# Editing a minibinder against a DUF4440 domain-containing protein

The target is a DUF4440 domain-containing protein from Pseudomonadaceae.

Target sequence: MDTQKLVNEVLAAEEARRRALIDDNAAKVAEVFAQDLVYVHTSGLIHDRDQYLAYARDVVRYLNVEREGLAVRVYGDTAVMTGYQVNTLQKRGEDAVVRGEGFVTQVWVKGAKGWQISSFHGSRLQG

Starting minibinder: GLSREEVYELFDKVRESLLSRGYEEEPDPEGHYVFVNKKLKKKVIVEKLPDSLILYFYDENSYSRYRFN

Backbone model:
């Protein structure tokens, strides 16, 4: 197996995550996350898969998701991605917009449905 | 469940209660409503859903979650 090919697959999966969120496409967002998802927000709020999908659908609108400095390390059918993220978010039903910077570690697992995120852990850069 | 207006009214009451009990609201990069009591080493995150309010309580050794609907 070509490691660079796997790295490119994971990078493409992350681009698909970005696009799904920005496009507000709930079905495509659901495809990104594994059944055993643990999603830790920069605030320390922790969601499982169903909770995160409801959050993205009902609570916030992702106006933009920017990534910088992505690095991917592959360990068989698991990959660890690290990098900067800037989310531009609007709470649904409200005018307020927030733009926040973080550094994120994502664990991807390759299965029958392709690469899916099993762990997402964001840390704030500014305190 | 609660109406959107009822969720917002409940949020305001919860926020006032936390502030009166020594919590301070901290900014969050994702816009989460984060309240910290540094003296007691406690944190509360409040999440507004369309029909309910969820409070996440963080203590030194525990984590708990309550839904108001």
């Amino acid at each position: 197996m070509d490691t660079q090919k796997l790295v490119n697959e994971v990078l493409a999966a992350e681009e698909a995550r970005r696009r799904a969120l920005i496009d507000d496409n709930a079905a495509k967002v659901a495809e990104v996350f594994a059944q055993d998802l643990v999603y830790v927000h920069t605030s320390g709020l922790i969601h499982d898969r169903d909770q995160y999908l409801a959050y993205a659908r009902d609570v916030v609108r992702y106006l933009n998701v920017e990534r910088e400095g992505l690095a991917v390390r592959v360990y068989g059918d698991t990959a660890v991605m690290t990098g900067y993220q800037v989310n531009t978010l609007q709470k649904r039903g409200e005018d307020a917009v927030v733009r926040g910077e973080g550094f994120v570690t994502q664990v991807w697992v390759k299965g029958a449905k392709g690469w899916q995120i099993s762990s997402f852990h964001g840390s704030r850069l500014q305190g | 469940g609660l109406s959107r207006e009822e969720v917002y009214e409940l949020f305001d009451k919860v926020r006032e209660s936390l502030l009166s009990r020594g919590y301070e609201e901290e900014p969050d990069p994702e816009g989460h409503y984060v309240f910290v009591n540094k003296k007691l080493k406690k944190k509360v995150i409040v999440e507004k859903l369309p029909d309910s309010l969820i409070l996440y309580f963080y203590d030194e050794n525990s984590y708990s979650r309550y839904r108001f609907n």

All structures here are modelled, and every statement about binding is a prediction drawn from them, not a measurement.

## Step 1: P29E + Y58Q

With P29E + Y58Q, the design is expected to be a much stronger binder than the start. Binder loop residue Pro29 rests against target Gly100 and Arg124, whereas glutamate forms a salt bridge with that arginine. On the binder's third strand, Gln58 keeps the tyrosine's hydrogen bond to the backbone of target Gly44 but not its packing. Binder Asp28 also gains a salt bridge to target Lys91. The new charge pairs may explain the gain, though neither edit is tested alone. This design becomes the reference.

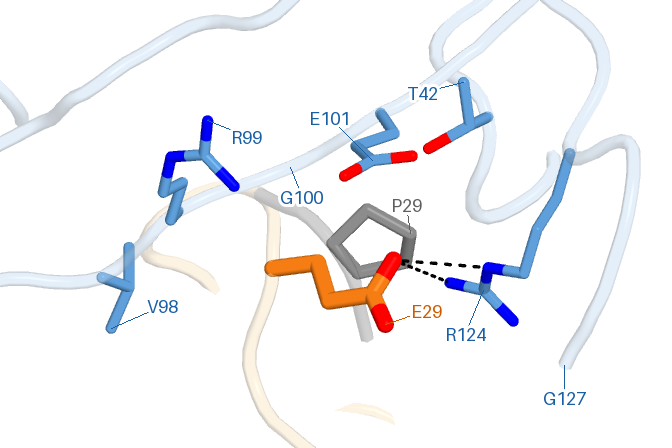
P29E, with the old side chain in gray, the new one in orange, and target residues including Gly100 and Arg124 in blue. These views use one predicted model apiece and draw its polar contacts as dashes; the text follows the consensus of the predictions, so the two can differ.

## Step 2: E30W + P50H

E30W + P50H is predicted to be highly damaging, and the reference stays. Binder loop residue Glu30 hydrogen-bonds to target His41 and Thr42, while binder Pro50 lies against target Asp58. Neither replacement can be placed reliably, so their contacts are unknown. A bulky indole is plausibly a poor substitute for a carboxylate in this polar network.

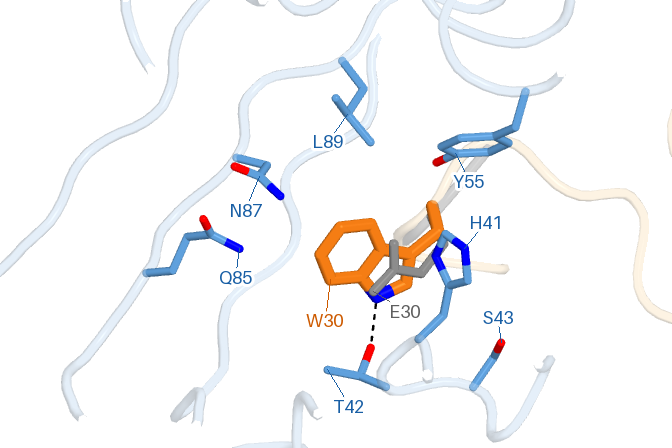
E30W near target His41, Thr42, Tyr55 and Leu89.

## Step 3: E30D + P50S

E30D + P50S is inferior by the score and is dropped. Binder Asp30 still bonds to target Thr42 and reaches the Ser43 backbone, but loses the hydrogen bonds to His41 and the Thr42 backbone. Binder Ser50 hydrogen-bonds to target Asp58, while the salt bridge from binder Asp28 disappears. Aspartate's shorter reach or a looser loop without proline could be responsible.

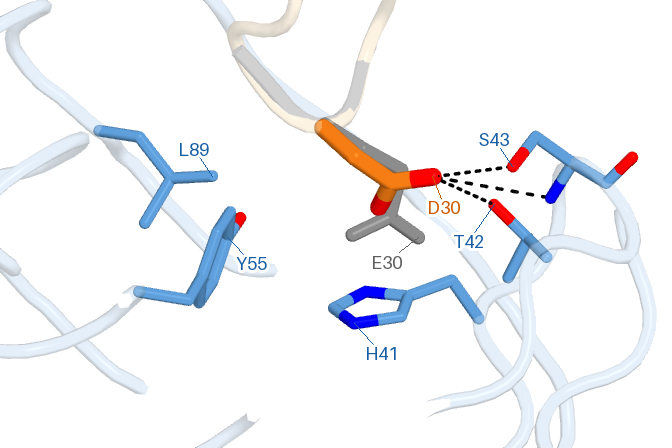
E30D beside target His41, Thr42, Ser43 and Tyr55.

## Step 4: Y8H + H32S

Y8H + H32S is predicted to impair binding and is not kept. In the binder's first helix, Tyr8 hydrogen-bonds to target Glu94, which histidine only grazes. Binder loop residue His32 sits against target His41, Ser43 and Leu45 and bonds to Ser43; serine hardly reaches this patch. Both replacements seem too short for their partners.

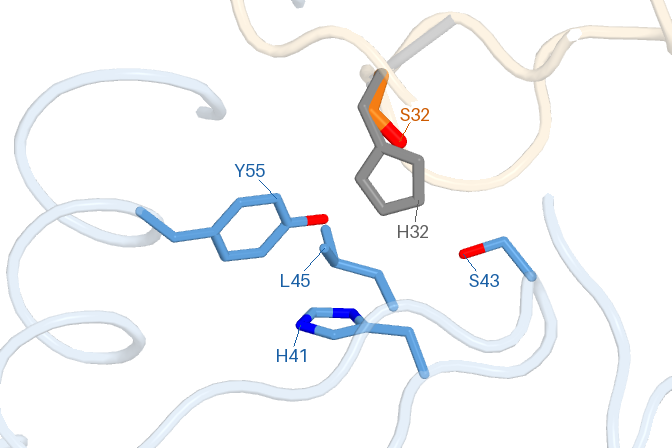
H32S with target His41, Ser43, Leu45 and Tyr55.

## Step 5: L49M + Q58V

L49M + Q58V is predicted to be beneficial and gives the new reference. On the binder's second strand, Leu49 touches target Val59, while the longer, more flexible methionine covers both Ala54 and Val59. Binder Val58 gives up the hydrogen bond to target Gly44 and has no lasting contact. Wider nonpolar coverage of the target helix is one possible cause, and valine's preference for strands is another.

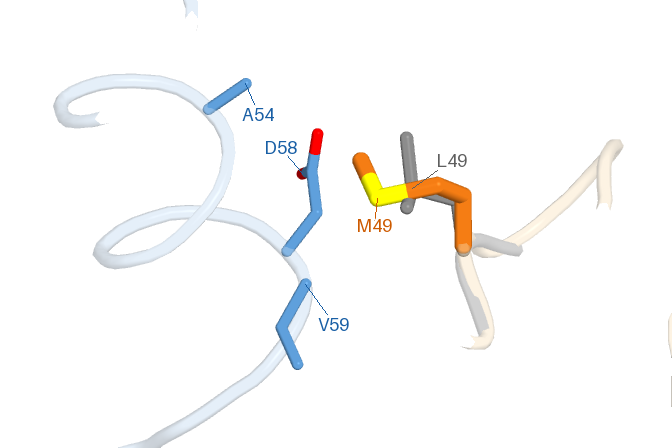
L49M next to target Ala54, Asp58 and Val59.

## Step 6: E29P + H32L

E29P + H32L is predicted to be neutral, so the reference is unchanged. Binder Glu29 now only skims the target, and proline restores packing against target Arg124. Binder Leu32 loses the hydrogen bond to target Ser43 but lies against Leu45 and Tyr55. Polar links from binder Tyr8 and Asp28 also go, so added packing may be balancing lost bonds.

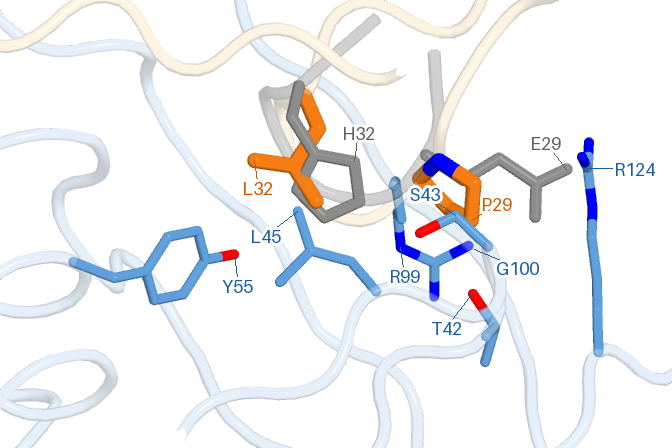
H32L and E29P with target Ser43, Leu45, Tyr55 and Arg124.

## Step 7: E29P + V58Q

The E29P + V58Q variant is expected to be a weaker binder and is set aside. Binder Pro29 meets target Gly100 and Arg124, and binder Gln58 regains the bond to the target Gly44 backbone. However, binder Asp28 loses target Lys91 and Val98, as it does in step 6. Proline may shift its neighbour, but that loss alone cannot explain why the two outcomes differ.

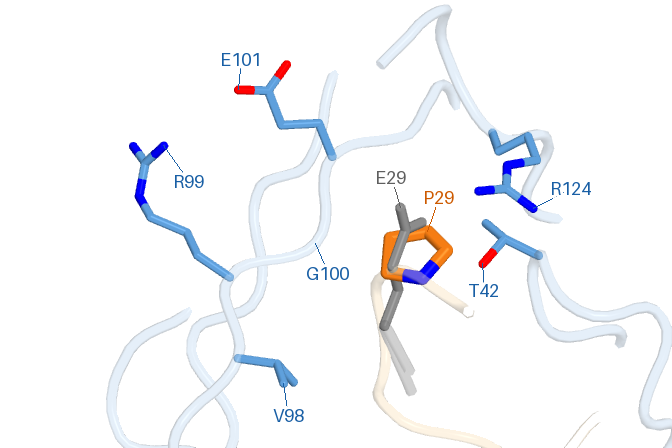
E29P near target Val98, Gly100 and Arg124.

## Step 8: V58Q + Y63Q

V58Q + Y63Q is predicted to be tolerated, with no clear gain, and the reference stays. On the binder's fourth strand, Gln63 reproduces the tyrosine's packing against target Ile46 and its hydrogen bond to that residue's backbone, suggesting that the ring is dispensable. Binder Gln58 again bonds to target Gly44, without evident benefit.

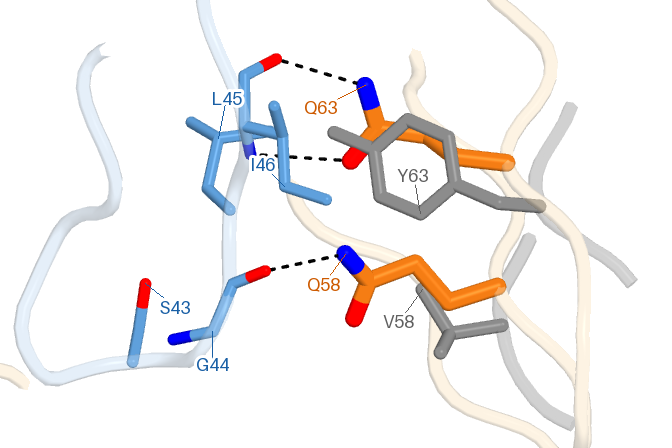
Y63Q and V58Q along target Ser43, Gly44, Leu45 and Ile46.

## Step 9: I45M + M49I

By the score, I45M + M49I is far inferior, and it is discarded. Binder Met45 touches target Ser43 and Leu45 just as isoleucine does, though binder His32 loses its packing against that serine. Binder Ile49 leaves target Ala54 and Val59 for Asp58. Trading nonpolar partners for a charged one probably suits a hydrophobic side chain poorly, but either edit could contribute.

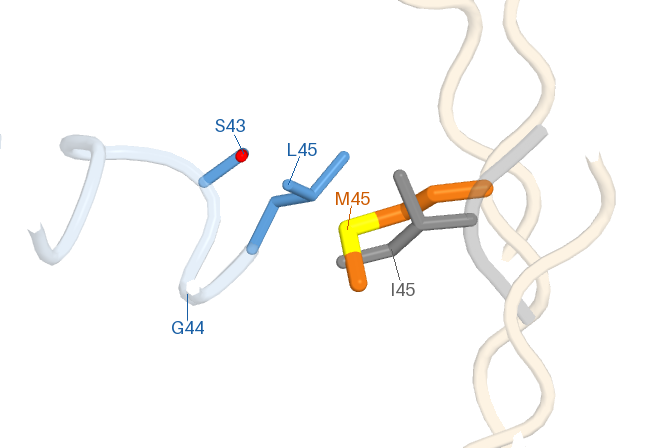
I45M beside target Ser43, Gly44 and Leu45.

## Step 10: D28N + E47D

D28N + E47D is predicted to be strongly deleterious and is not adopted. Binder Asp28 pairs with target Lys91 and rests on Val98; uncharged asparagine loses the salt bridge and only brushes the valine. On the binder's second strand, Asp47 keeps the hydrogen bond to target His47 but lacks glutamate's packing against Leu45. Even conservative edits can remove charge or reach that appears to matter.

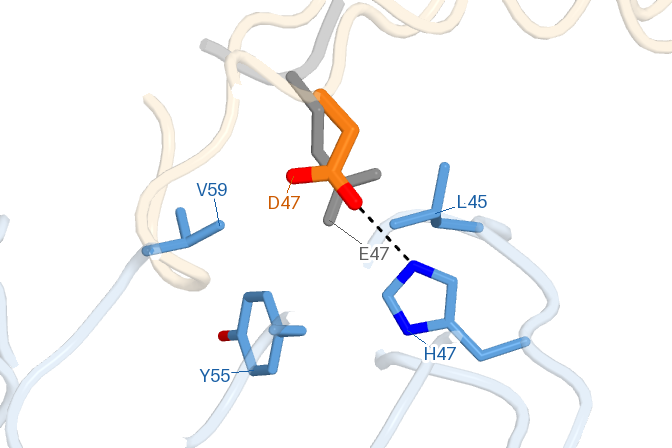
E47D with target Leu45, His47, Tyr55 and Val59.

## Step 11: H32F + Y63E

H32F + Y63E is predicted to impair binding greatly, leaving the reference in place. Binder Phe32 contacts target His41, Leu45, His47 and Tyr55 but cannot make histidine's bond to Ser43. Binder Glu63 loses the tyrosine's hold on target Ile46, and binder Glu47 loses its bond to target His47. Since glutamine retains the contacts at position 63, the trouble there may be negative charge or a missing hydrogen-bond donor.

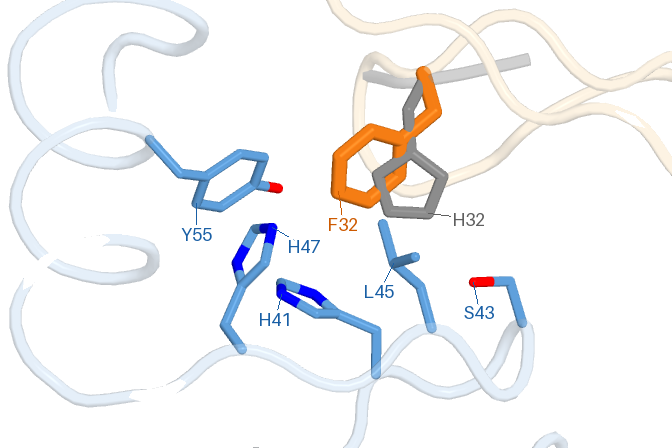
H32F among target His41, Ser43, Leu45, His47 and Tyr55.

## Step 12: Y8R + G31S

Y8R + G31S is predicted to be damaging and is dropped. Binder Tyr8 both touches and hydrogen-bonds to target Glu94, whereas arginine finds no stable partner despite its complementary charge. Binder Ser31 adds packing against target Lys91, which glycine scarcely reaches. That addition may fail to offset the lost tyrosine, or may itself strain the loop.

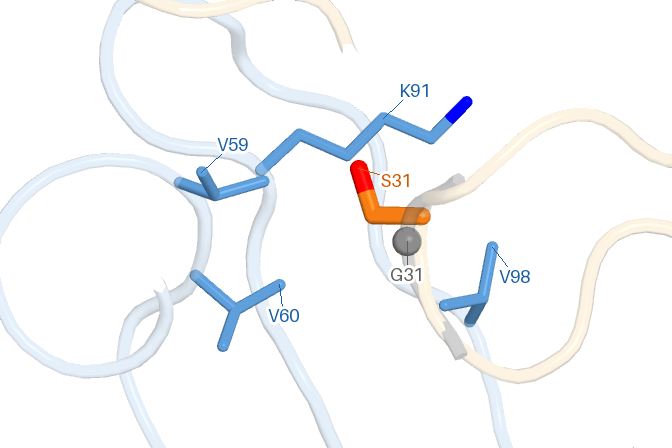
G31S near target Val59, Val60, Lys91 and Val98.

## Step 13: E29D + Y56H

E29D + Y56H is about level with the reference by the score and is not carried forward. Binder Asp29 turns a glancing contact into packing against target Gly100 and a salt bridge with Arg124. On the binder's third strand, His56 still touches target Leu45 but lacks the tyrosine's hydrogen bond to His47. The effects may cancel, or both may be small.

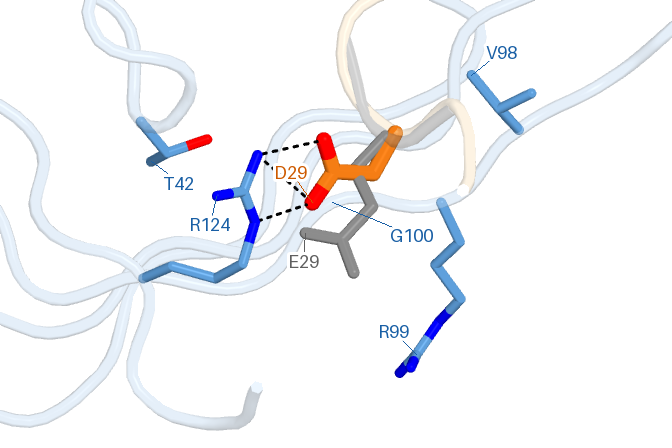
E29D with target Thr42, Gly100 and Arg124.

## Step 14: R4F + D28E

With R4F + D28E, the design is expected to be a weaker binder, so the reference holds. Binder Arg4, in the first helix, hydrogen-bonds to the backbone of target Gly93; phenylalanine has no side-chain donor and makes only faint contact. Binder Glu28 preserves the salt bridge to target Lys91 but leaves Val98. Keeping that charge pair is apparently not enough to cover the losses.

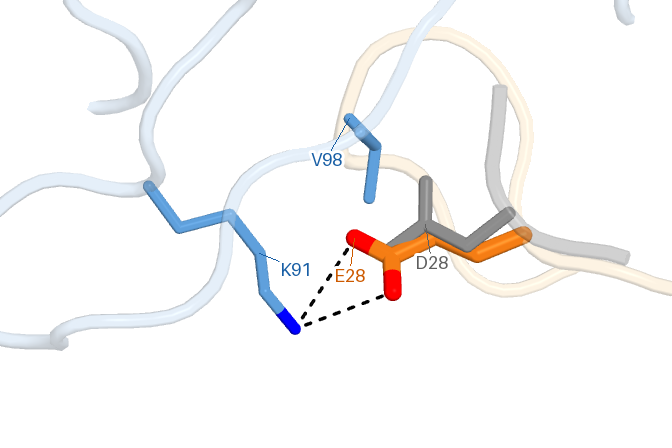
D28E beside target Lys91 and Val98.

## Step 15: Y56E + N61D

Y56E + N61D is predicted to be severely damaging and is rejected. Binder Glu56 stays against target Leu45 but exchanges the bond to His47 for one to the Ile46 backbone. Binder Tyr63 loses its own bond to that backbone, and binder Arg65 parts from target Gln51. Binder loop position 61 has no persistent target contact in either form. The added negative charges may unsettle this part of the interface.

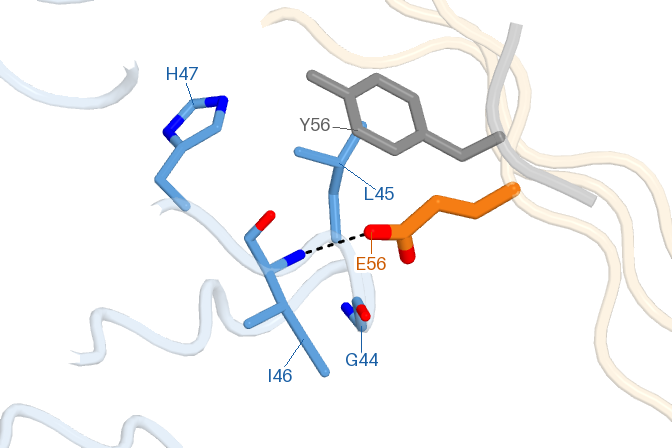
Y56E along target Gly44, Leu45, Ile46 and His47.

## Step 16: G31Y + Y63V

The G31Y + Y63V variant is expected to be a much weaker binder and is not kept. Unlike glycine, binder Tyr31 packs widely, including against target Val60, Leu89 and Lys91, and bonds to the backbones of Ala96 and Val97. Yet binder Asp28 and Tyr33 lose their links to target Lys91, and binder Val63 no longer holds target Ile46. The new ring may displace more useful contacts, compounding the loss at position 63.

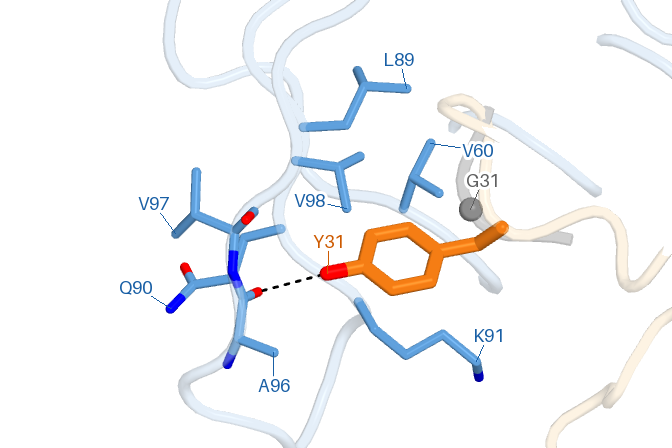
G31Y among target Val60, Leu89, Lys91, Ala96, Val97 and Val98.

## Step 17: K43S + P50Y

K43S + P50Y is far inferior by the score, and the reference stands. Binder Lys43 reaches from the second strand to hydrogen-bond with the backbone of target Ser43, a link the short serine does not maintain. Binder Tyr50, although larger than proline, hardly meets target Asp58. Polar links from binder Tyr8 and Asp28 also vanish, suggesting a wider shift in fit.

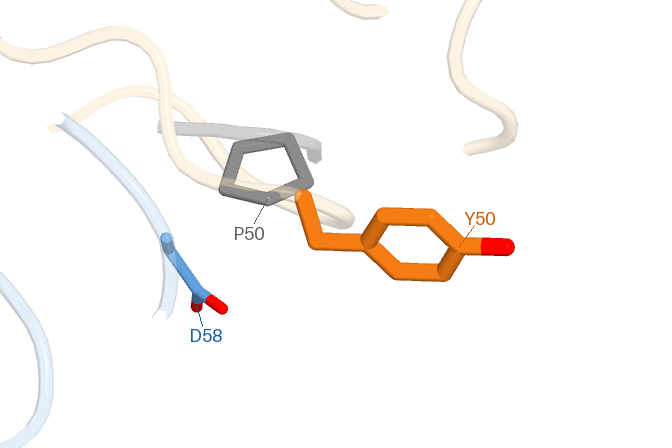
P50Y next to target Asp58.

## Step 18: E30S + Y63G

E30S + Y63G is predicted to be deleterious and is dropped. Binder Ser30 retains only its backbone hydrogen bond to target Tyr55, giving up His41 and Thr42. Binder Gly63 has no side chain to hold target Ile46, and binder Arg65 loses target Gln51. Removing contacts at both sites plausibly explains the decline, though not why it is milder than in steps 11 and 16.

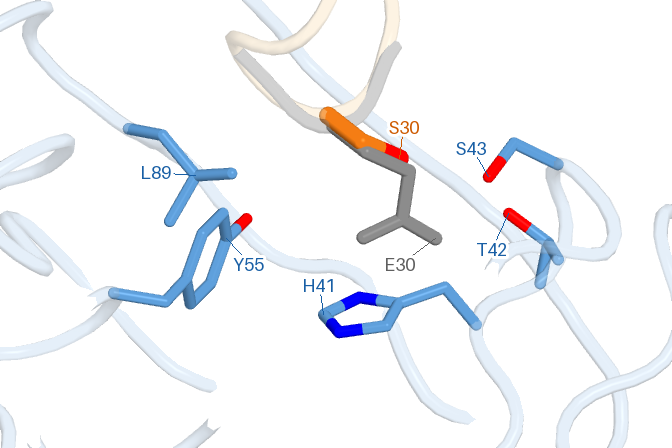
E30S near target His41, Thr42, Ser43 and Tyr55.

## The final design

The best design is the reference from step 5. It differs from the start by P29E + L49M + Y58V and is expected to be a much stronger binder, with a confidently modelled interface.

Final sequence: GLSREEVYELFDKVRESLLSRGYEEEPDEEGHYVFVNKKLKKKVIVEKMPDSLILYFVDENSYSRYRFN

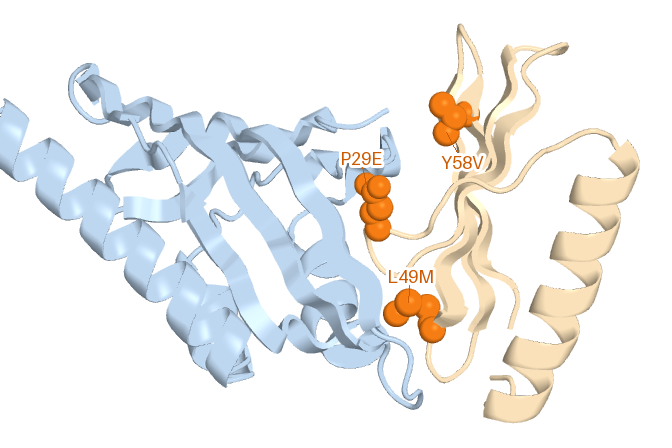
The final complex, with the target in pale blue, the binder in pale orange and the side chains that differ from the start as orange spheres.

## What this target wants from a binder

Because the edits come in pairs, preferences at single positions are inferences. Along the target stretch from His41 to His47, the predictions favor side chains that can reach in to pack or hydrogen-bond: binder Glu30, His32, Lys43, Ile45, Glu47, Tyr56 and Tyr63. Leucine at 32, histidine at 56 and glutamine at 63 appear tolerable in the pairs tried.

Around target Lys91, Gly93 and Glu94, they favor binder Asp28 for its salt bridge and Arg4 and Tyr8 as hydrogen-bond donors, with glycine retained at 31. Against the target helix carrying Ala54, Asp58 and Val59, they favor a flexible hydrophobic Met49 followed by Pro50 in the binder. An acidic residue at binder position 29 suits nearby target Arg124, although the salt bridge is not always present, and binder position 58 seems to accept valine or glutamine.

The predictions disfavor shortening binder Glu30, Lys43 or Glu47, neutralizing Asp28, placing large rings at 30, 31 or 50, adding acids at 56 or 63, and shrinking 63 to valine or glycine. New contacts are no assurance of better predicted binding when they come at the expense of established polar ones.